The target is a bacterial protein annotated as dinitrogenase iron-molybdenum cofactor.

Target sequence: MKVAFAIEAGDGLNAQVCPNFGRAPRFLIVDSKDNSTEVLENKAAQEAHGAGTGAAAMISKHGVQAIVAGRFGPKAFDALSAAEIAMYEAPADQTVKTVLVQIQAGTLKKL

Starting nanobody, numbered sequentially rather than by an antibody scheme: QVQLVESGGGLVQPGRSLRLSCAASGYISTVALMAWYRQAPGKQRELVASIFGDGETYYADSVKGRFTISRDNGKNTVYLQMNSLKPEDTAVYYCNVMFFDYWGQGTQVTVSS

Predicted structure:
């Protein structure tokens, strides 16, 4: 299973969740299959148009089942929904670690 | 793939202690999130405690100060030390690793006079 996190600057599970999915500078992908992490640079973040749909396409190509961000724009929401990627909203001042525990506890808001 | 086997459960009187073990086979990353859950009859499975590869921990409010999660990466084992047990702690206890659909058979803990 792969879960992606829209993250600000930071390293690994201590990175802070980015408030905007499409404009996040990076994504952290956590893969439970081999217990690995991978960082993706979000090239769509600098596009004048379509950052949210571009980010959604990139995440979809990596086989992600769920994505966490502070918020999702309507075009990103539609693209992620069409790709059957679950969306979770997390407060932007929280780390990936904190959000992982909330997912485990079933207390994180799923869209 | 990782296989997880829980052990250490039993029947004990209130106020006593038990130590649960979760033996993992296969590879577990040092950054993996491992956890103990429990499920009482007729209730949903609930998170009890979590531990990250760097040793940071989380506890549910109902067990704080009484339960301690720990791990021994050299043995691929996670432990749950359960002190001051109460009848409300009666449940099947399961261990789990990050985000998943795999659950072992669990280990039964029964706290009763």
């Amino acid at each position: 299973m792969k879960v992606a996190f829209a993250i600000e600057a930071g390293d690994g599970l201590n990175a802070q969740v980015c408030p905007n999915f499409g404009r996040a500078p990076r994504f952290l992908i956590v893969d439970s299959k081999d217990n690995s992490t991978e960082v993706l640079e979000n090239k769509a973040a600098q596009e004048a148009h379509g950052a949210g749909t571009g980010a959604a396409a990139m995440i979809s190509k990596h086989g992600v089942q769920a994505i966490v961000a502070g918020r999702f724009g309507p075009k990103a929401f539609d693209a992620l929904s069409a790709a059957e990627i679950a969306m979770y909203e997390a407060p932007a001042d929280q780390t990936v670690k904190t959000v992982l525990v909330q997912i485990q506890a079933g207390t994180l808001k799923k869209l | 793939q990782v296989q997880l086997v829980e052990s250490g459960g039993g029947l004990v009187q209130p106020g006593r202690s038990l130590r649960l073990s979760c033996a993992a086979s296969g590879y577990i990353s040092t950054v993996a999130l491992m956890a103990w859950y429990r499920q009482a009859p007729g209730k949903q499975r609930e998170l009890v405690a979590s531990i990250f590869g760097d040793g940071e921990t989380y506890y549910a409010d109902s067990v704080k100060g009484r339960f301690t999660i720990s791990r021994d990466n050299g043995k691929n084992t996670v432990y749950l030390q359960m002190n001051s047990l109460k009848p409300e702690d009666t449940a099947v206890y399961y261990c789990n690793v990050m985000f998943f659909d795999y659950w072992g058979q669990g280990t039964q803990v029964t706290v009763s006079s």

All structures and outcomes described here are computed predictions, and none has been measured in the laboratory.

## Trial 1: Position 28

The first edit changes binder isoleucine 28 to valine in the CDR1 loop, where the isoleucine has no lasting contact with the target. The modelled interaction stays about the same. Valine makes no lasting contact either, so the missing carbon probably has little bearing on the interface. The starting design remains the baseline, the best design so far, on which each new edit is made.

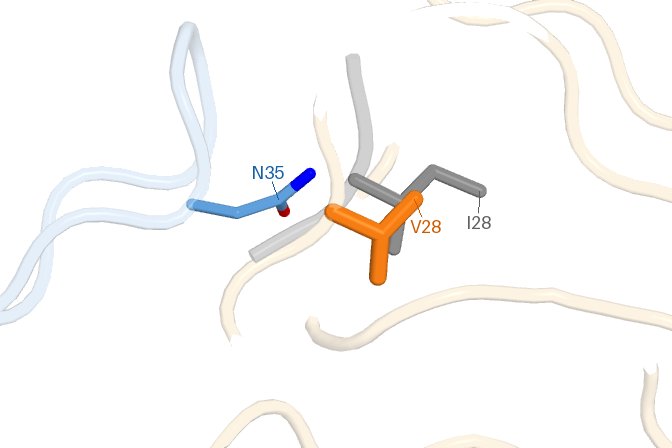
Isoleucine 28 to valine, with the old side chain in gray, the new one in orange and target Asn35 in blue. Dashes in these pictures mark polar contacts in a single prediction; a bond that most other predictions lack is treated as absent in the text.

## Trial 2: Position 58

In CDR2, binder Tyr58 rests against target Val101. Changing tyrosine 58 to leucine makes the modelled interaction much weaker, and the nanobody can no longer be placed reliably on the target. Leucine is hydrophobic, but it may lack the reach and flat face that the ring offers the valine. Tyr58 stays.

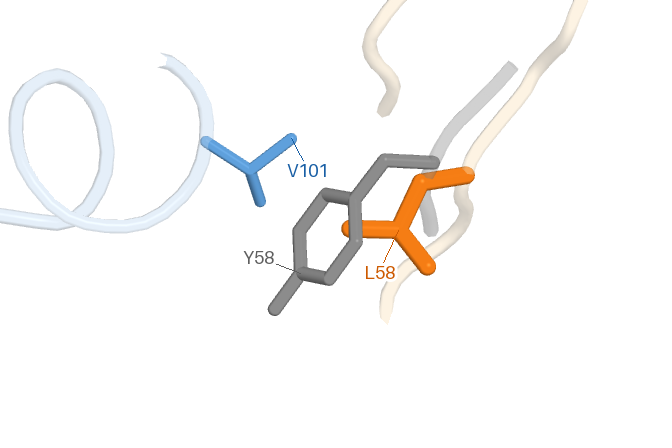
Tyrosine 58 to leucine, shown with target Val101.

## Trial 3: Position 54

This trial changes aspartate 54 to phenylalanine in CDR2, where the aspartate forms a salt bridge with target Lys97. The modelled interaction weakens sharply, and no dependable bound arrangement emerges. An uncharged ring cannot replace the ion pair, and its bulk may add to the cost. The baseline keeps Asp54.

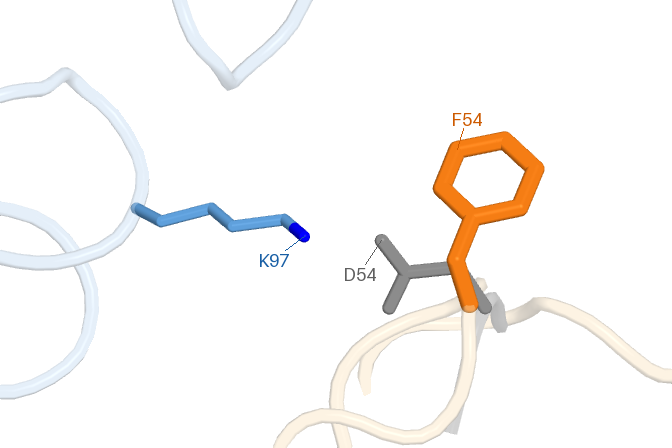
Aspartate 54 to phenylalanine, overlaid on the earlier design's pose, with target Lys97.

## Trial 4: Position 32

Binder Ala32, in CDR1, lies against target Asn35. With the change of alanine 32 to isoleucine, the modelled interaction gets stronger. Isoleucine still touches Asn35 and also reaches target Leu13, while the backbone of binder Thr30 gains a hydrogen bond to Asn35. The larger hydrophobic side chain probably fills space that alanine leaves empty. This design becomes the baseline.

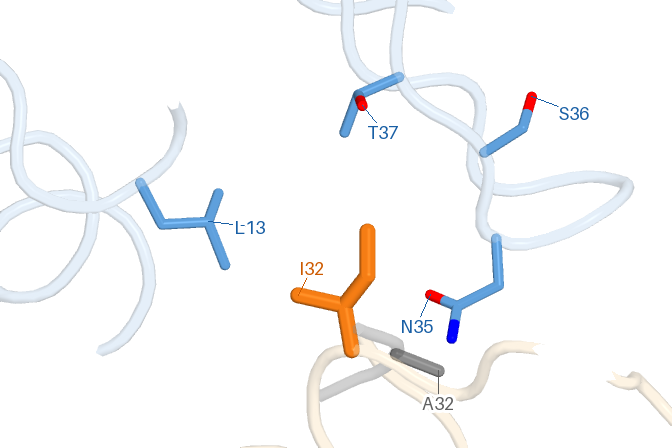
Alanine 32 to isoleucine, with target Leu13, Asn35, Ser36 and Thr37.

## Trial 5: Position 56

Changing glutamate 56 to aspartate shortens another CDR2 side chain that pairs with target Lys97. The modelled interaction holds roughly steady. Aspartate keeps the salt bridge and sits against the lysine, although binder Thr30 loses its hydrogen bond to target Asn35. Either length seems able to present the negative charge. Glu56 is retained.

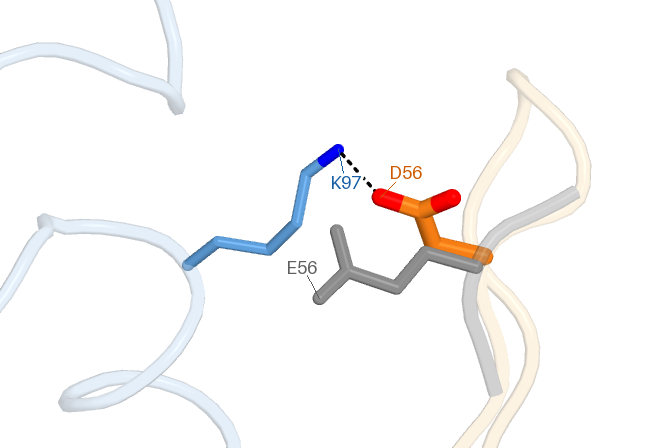
Glutamate 56 to aspartate, shown with target Lys97.

## Trial 6: Position 53

Binder Gly53, in CDR2, has no consistent contact with the target. The edit is glycine 53 to arginine, and the modelled interaction strengthens. Arginine forms a hydrogen bond to the backbone of target Asn35, and binder Leu33 gains contact with target Leu100, while the bond from binder Thr30 to Asn35 disappears. The long side chain likely spans a gap that glycine cannot. Arg53 joins Ile32 in the baseline.

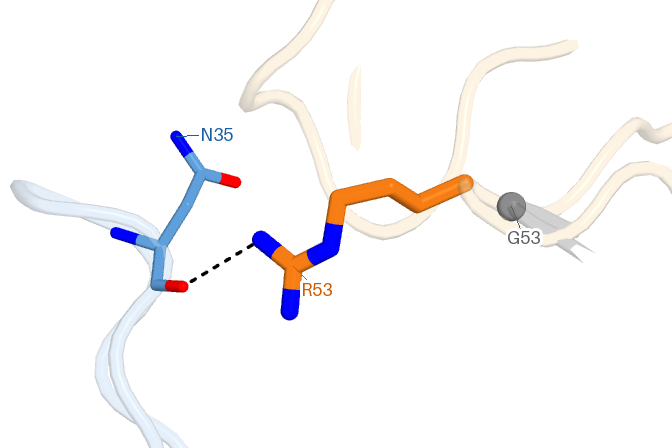
Glycine 53 to arginine, shown with target Asn35.

## Trial 7: Position 32

In the current baseline, binder Ile32 touches target Asn35 and shares a backbone hydrogen bond with it. Changing isoleucine 32 to glutamine gives a weaker modelled interaction. Glutamine preserves those contacts, and binder Tyr37 gains contact with target Gln104. However, binder Leu33 parts from target Leu100, and binder Arg53 loses its bond to Asn35. A flexible polar side chain may support these neighbours less well, and Ile32 stays.

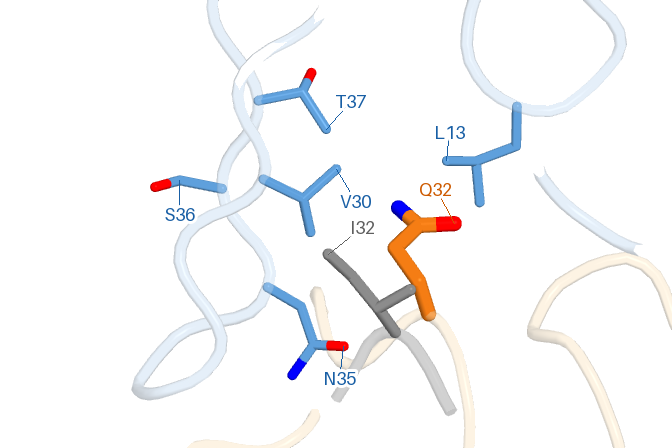
Isoleucine 32 to glutamine, with target Leu13, Val30 and Asn35 to Thr37.

## Trial 8: Position 30

The edit of threonine 30 to serine removes a methyl group from a CDR1 residue that only grazes target Asn35. Little changes in the modelled interaction. Serine touches Asn35 just as lightly, which suggests that the methyl contributes little. The baseline keeps Thr30.

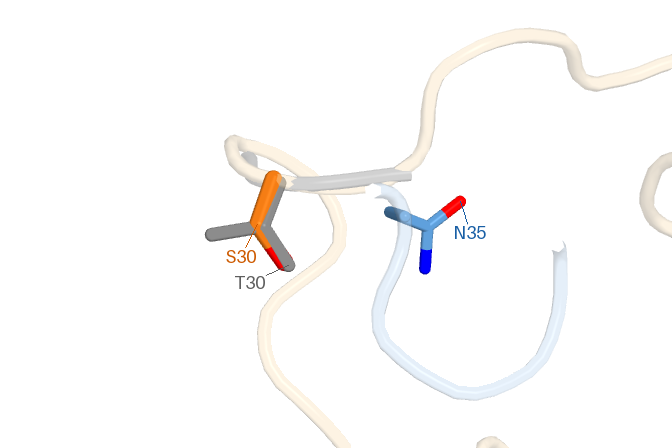
Threonine 30 to serine, shown with target Asn35.

## Trial 9: Position 31

Next along CDR1, Val31 also has only glancing contact with target Asn35. Changing valine 31 to glutamine leaves the modelled interaction essentially as it was. Despite its length and its amide group, glutamine merely brushes Asn35 and apparently finds no useful partner. The edit is not carried forward.

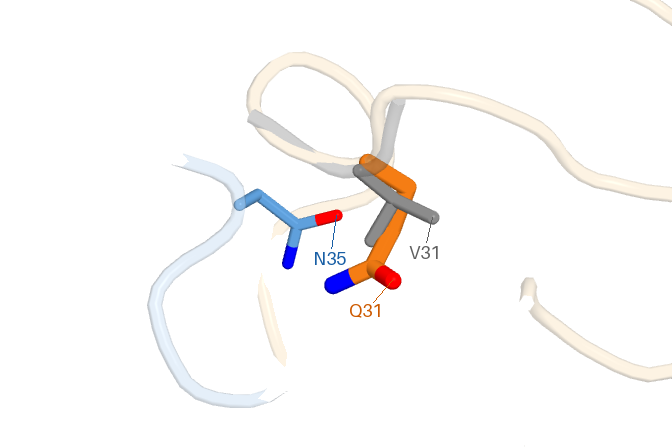
Valine 31 to glutamine, shown with target Asn35.

## Trial 10: Position 98

In CDR3, binder Met98 lies against target Val30, Ser32 and Leu100. After the change of methionine 98 to isoleucine, the modelled interaction is about as strong as before.

The contacts nevertheless shift. Isoleucine meets target Ile103 and Gln104 and makes a backbone hydrogen bond to target Asn35. Binder Ile32 reaches target Leu13 and Val30, binder Phe99 trades target Met1 for Val30, and binder Arg53 loses its bond to Asn35. The gains and losses appear to cancel, and Met98 stays.

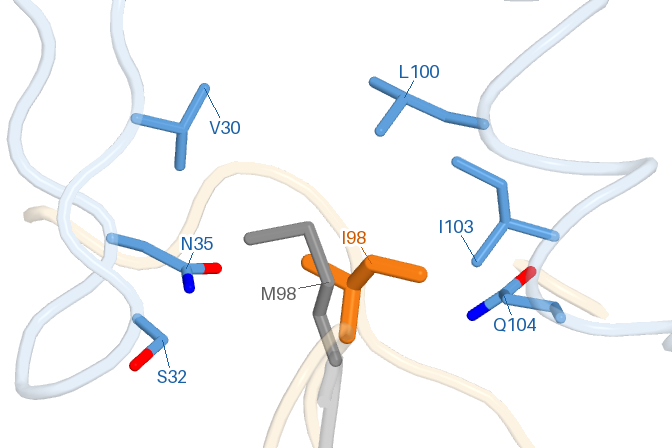
Methionine 98 to isoleucine, with target Val30, Ser32, Asn35, Leu100, Ile103 and Gln104.

## Trial 11: Position 31

This trial changes binder valine 31 to proline, again replacing a side chain that skims target Asn35. The modelled interaction grows stronger. Proline itself hardly touches the target, but binder Ser29 now forms hydrogen bonds to Asn35 and the backbone of target Asp34, and framework Tyr37 settles against target Gln104. Because proline restricts backbone rotation, it may hold CDR1 in a shape that presents Ser29 to the target. Pro31 enters the baseline.

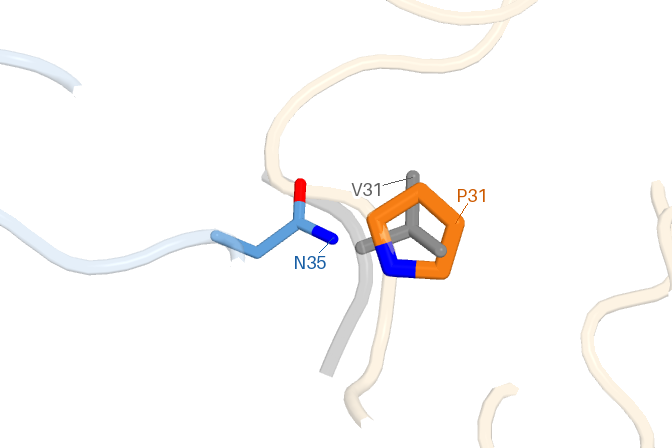
Valine 31 to proline, shown with target Asn35.

## Trial 12: Position 53

Binder Arg53 donates a hydrogen bond to the backbone of target Asn35. The edit of arginine 53 to lysine keeps the positive charge, and the modelled interaction gets weaker. Lysine finds no stable contact, binder Ser29 loses its bond to Asn35, and binder Leu33 and Met98 separate from target Leu100. Charge alone seems insufficient here, and the reach and hydrogen-bonding geometry of the guanidinium group probably matter. Arg53 is kept.

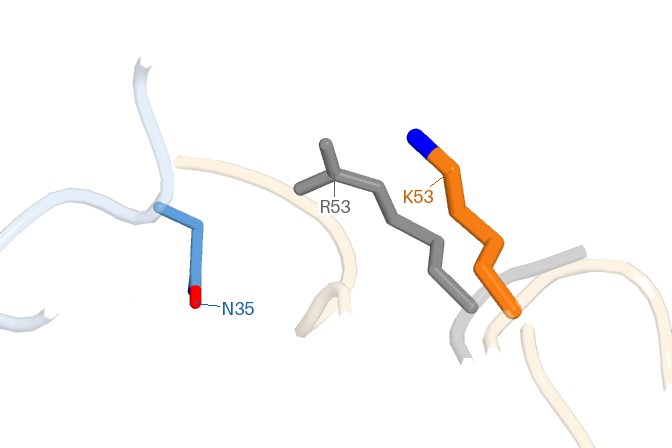
Arginine 53 to lysine, shown with target Asn35.

## Trial 13: Position 99

Binder Phe99, in CDR3, covers a largely hydrophobic patch formed by target Met1, Val3, Ser32 and Leu100. Changing phenylalanine 99 to isoleucine weakens the modelled interaction greatly.

Isoleucine retains Leu100 but otherwise shifts to target Ile103 and Gln104, while binder Phe100 takes over Met1 and Val3. Binder Ser29 and Arg53 lose their bonds to target Asn35, and binder Leu33 leaves Leu100. The smaller side chain likely cannot fill the ring's place, and the rearrangement does not compensate. Phe99 stays.

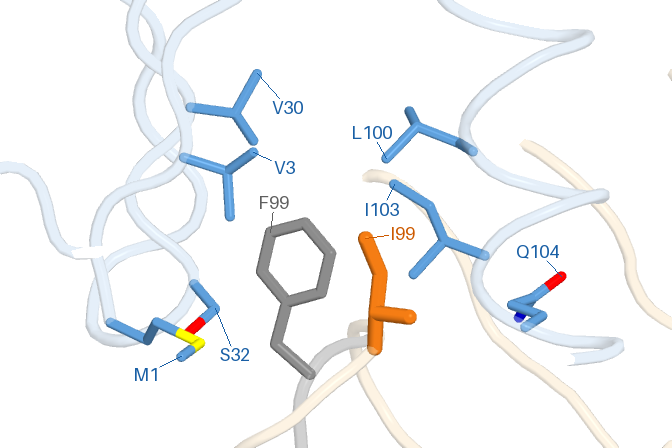
Phenylalanine 99 to isoleucine, with target Met1, Val3, Val30, Ser32, Leu100, Ile103 and Gln104.

## Trial 14: Position 32

The edit of binder isoleucine 32 to leucine moves the branch point of a residue that touches target Asn35 and bonds to it through the backbone. A weaker modelled interaction results. Leucine keeps those contacts, but binder Leu33, Arg53 and Met98 lose their links to target Leu100, Asn35 and Val30, respectively. Since the isomers are alike in size and hydrophobicity, shape is the likely cause. The baseline retains Ile32.

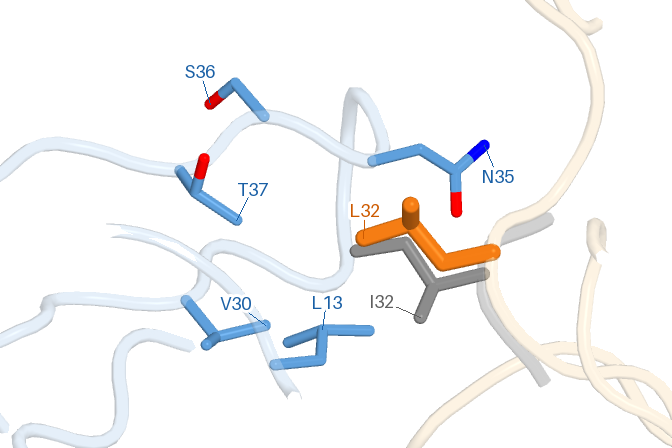
Isoleucine 32 to leucine, with target Leu13, Val30 and Asn35 to Thr37.

## Trial 15: Position 31

Binder Pro31 makes only faint contact with target Asn35. With the change of proline 31 to serine, the modelled interaction becomes weaker. Serine's own contact is equally faint. Binder Tyr27 meets target Lys33, and binder Tyr27 and Thr30 gain backbone hydrogen bonds to Asn35, but binder Ser29 loses its bonds to target Asp34 and Asn35. The freer loop may adopt a less favorable arrangement. Pro31 remains.

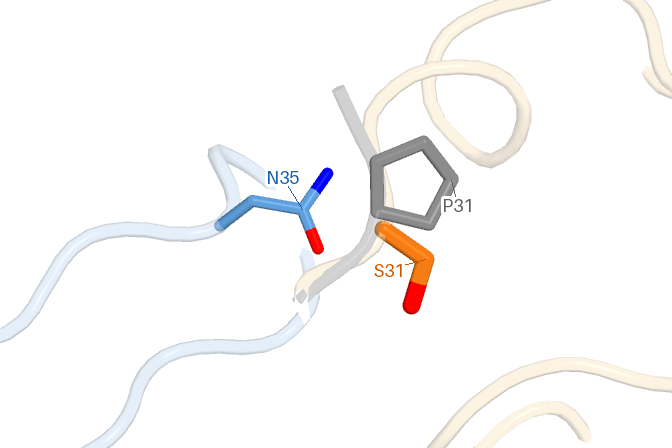
Proline 31 to serine, shown with target Asn35.

## Trial 16: Position 31

Here the edit is proline 31 to histidine, at the same CDR1 site on the fringe of target Asn35. The modelled interaction is far weaker. Histidine presses against Asn35 and hydrogen-bonds to it, yet binder Ser29 again loses its bonds to target Asp34 and Asn35. Serine causes the same loss at less cost, so the contacts do not fully explain the size of this drop. The baseline is unchanged.

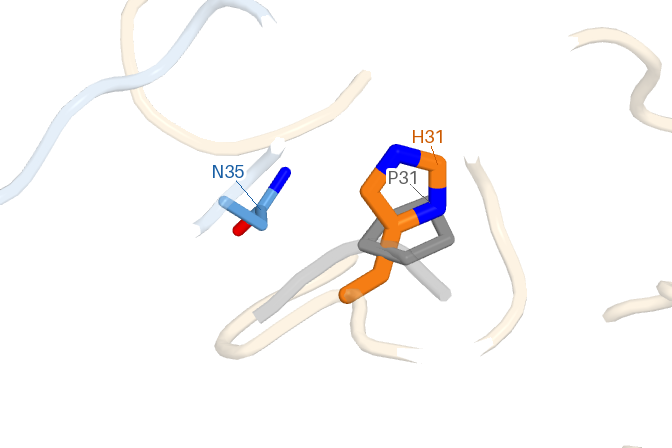
Proline 31 to histidine, shown with target Asn35.

## Trial 17: Position 52

In CDR2, binder Phe52 lies across Lys97, Leu100 and Val101 on a target helix. Changing phenylalanine 52 to isoleucine leaves the modelled interaction much weaker. Isoleucine reaches only Lys97, and binder Arg53 loses its bond to target Asn35. New packing of binder Glu56 against Lys97 and of binder Phe100 against target Ser32 does not make up the difference. The broad ring is probably needed to span neighbouring turns of the helix, and Phe52 is kept.

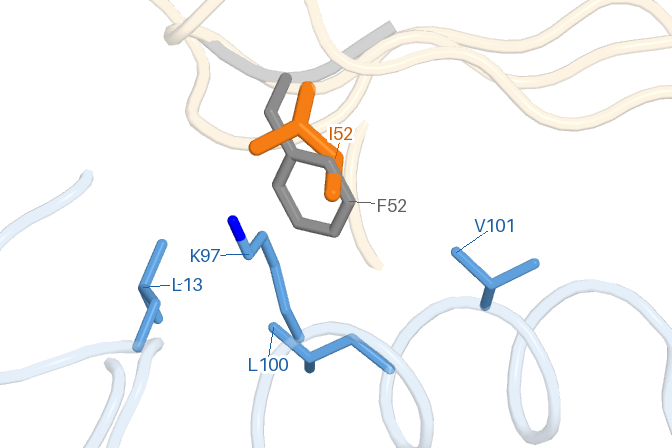
Phenylalanine 52 to isoleucine, with target Leu13, Lys97, Leu100 and Val101.

## The resulting design

The best design is that of trial 11, which combines alanine 32 to isoleucine, glycine 53 to arginine and valine 31 to proline. Its modelled interaction is much stronger than that of the starting nanobody, and its interface is predicted with confidence.

Final sequence: QVQLVESGGGLVQPGRSLRLSCAASGYISTPILMAWYRQAPGKQRELVASIFRDGETYYADSVKGRFTISRDNGKNTVYLQMNSLKPEDTAVYYCNVMFFDYWGQGTQVTVSS

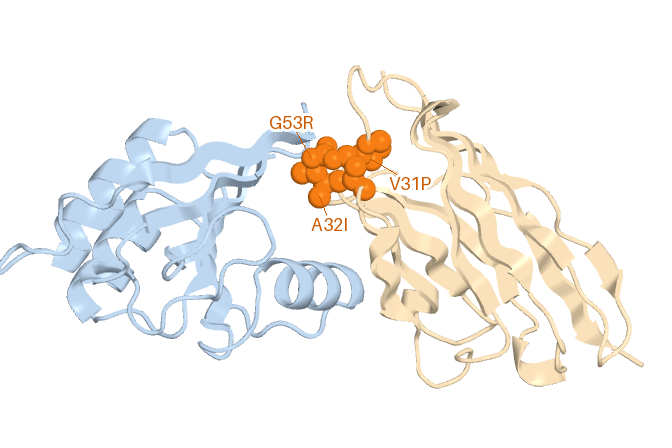
The final complex, with the target in pale blue, the binder in pale orange and the side chains that differ from the start as orange spheres.

## What the target wants from a binder

The predictions favor aromatic side chains on the target's hydrophobic surfaces: binder Phe52 and Tyr58 on the helix around Val101, and binder Phe99 on the patch containing Met1, Val3 and Leu100. They also favor acidic binder residues facing target Lys97, with aspartate at 54 and either aspartate or glutamate at 56. Binder Leu33, Tyr37, Leu47 and Ser50 surround target Gln104, although no trial tests them.

Around target Asn35, the preferred binder residues are a rigid proline at 31, a beta-branched isoleucine at 32 and an arginine at 53 that reaches the target backbone. Binder positions 28, 30 and 98 tolerate the conservative edits tried.

The predictions argue against exchanging the interface rings for branched aliphatic side chains, putting a bulky hydrophobe in place of Asp54, or assuming that lysine can stand in for Arg53 or leucine for Ile32. They also caution against judging an edit by its own contacts, since a residue can keep or add contacts while its neighbours lose theirs.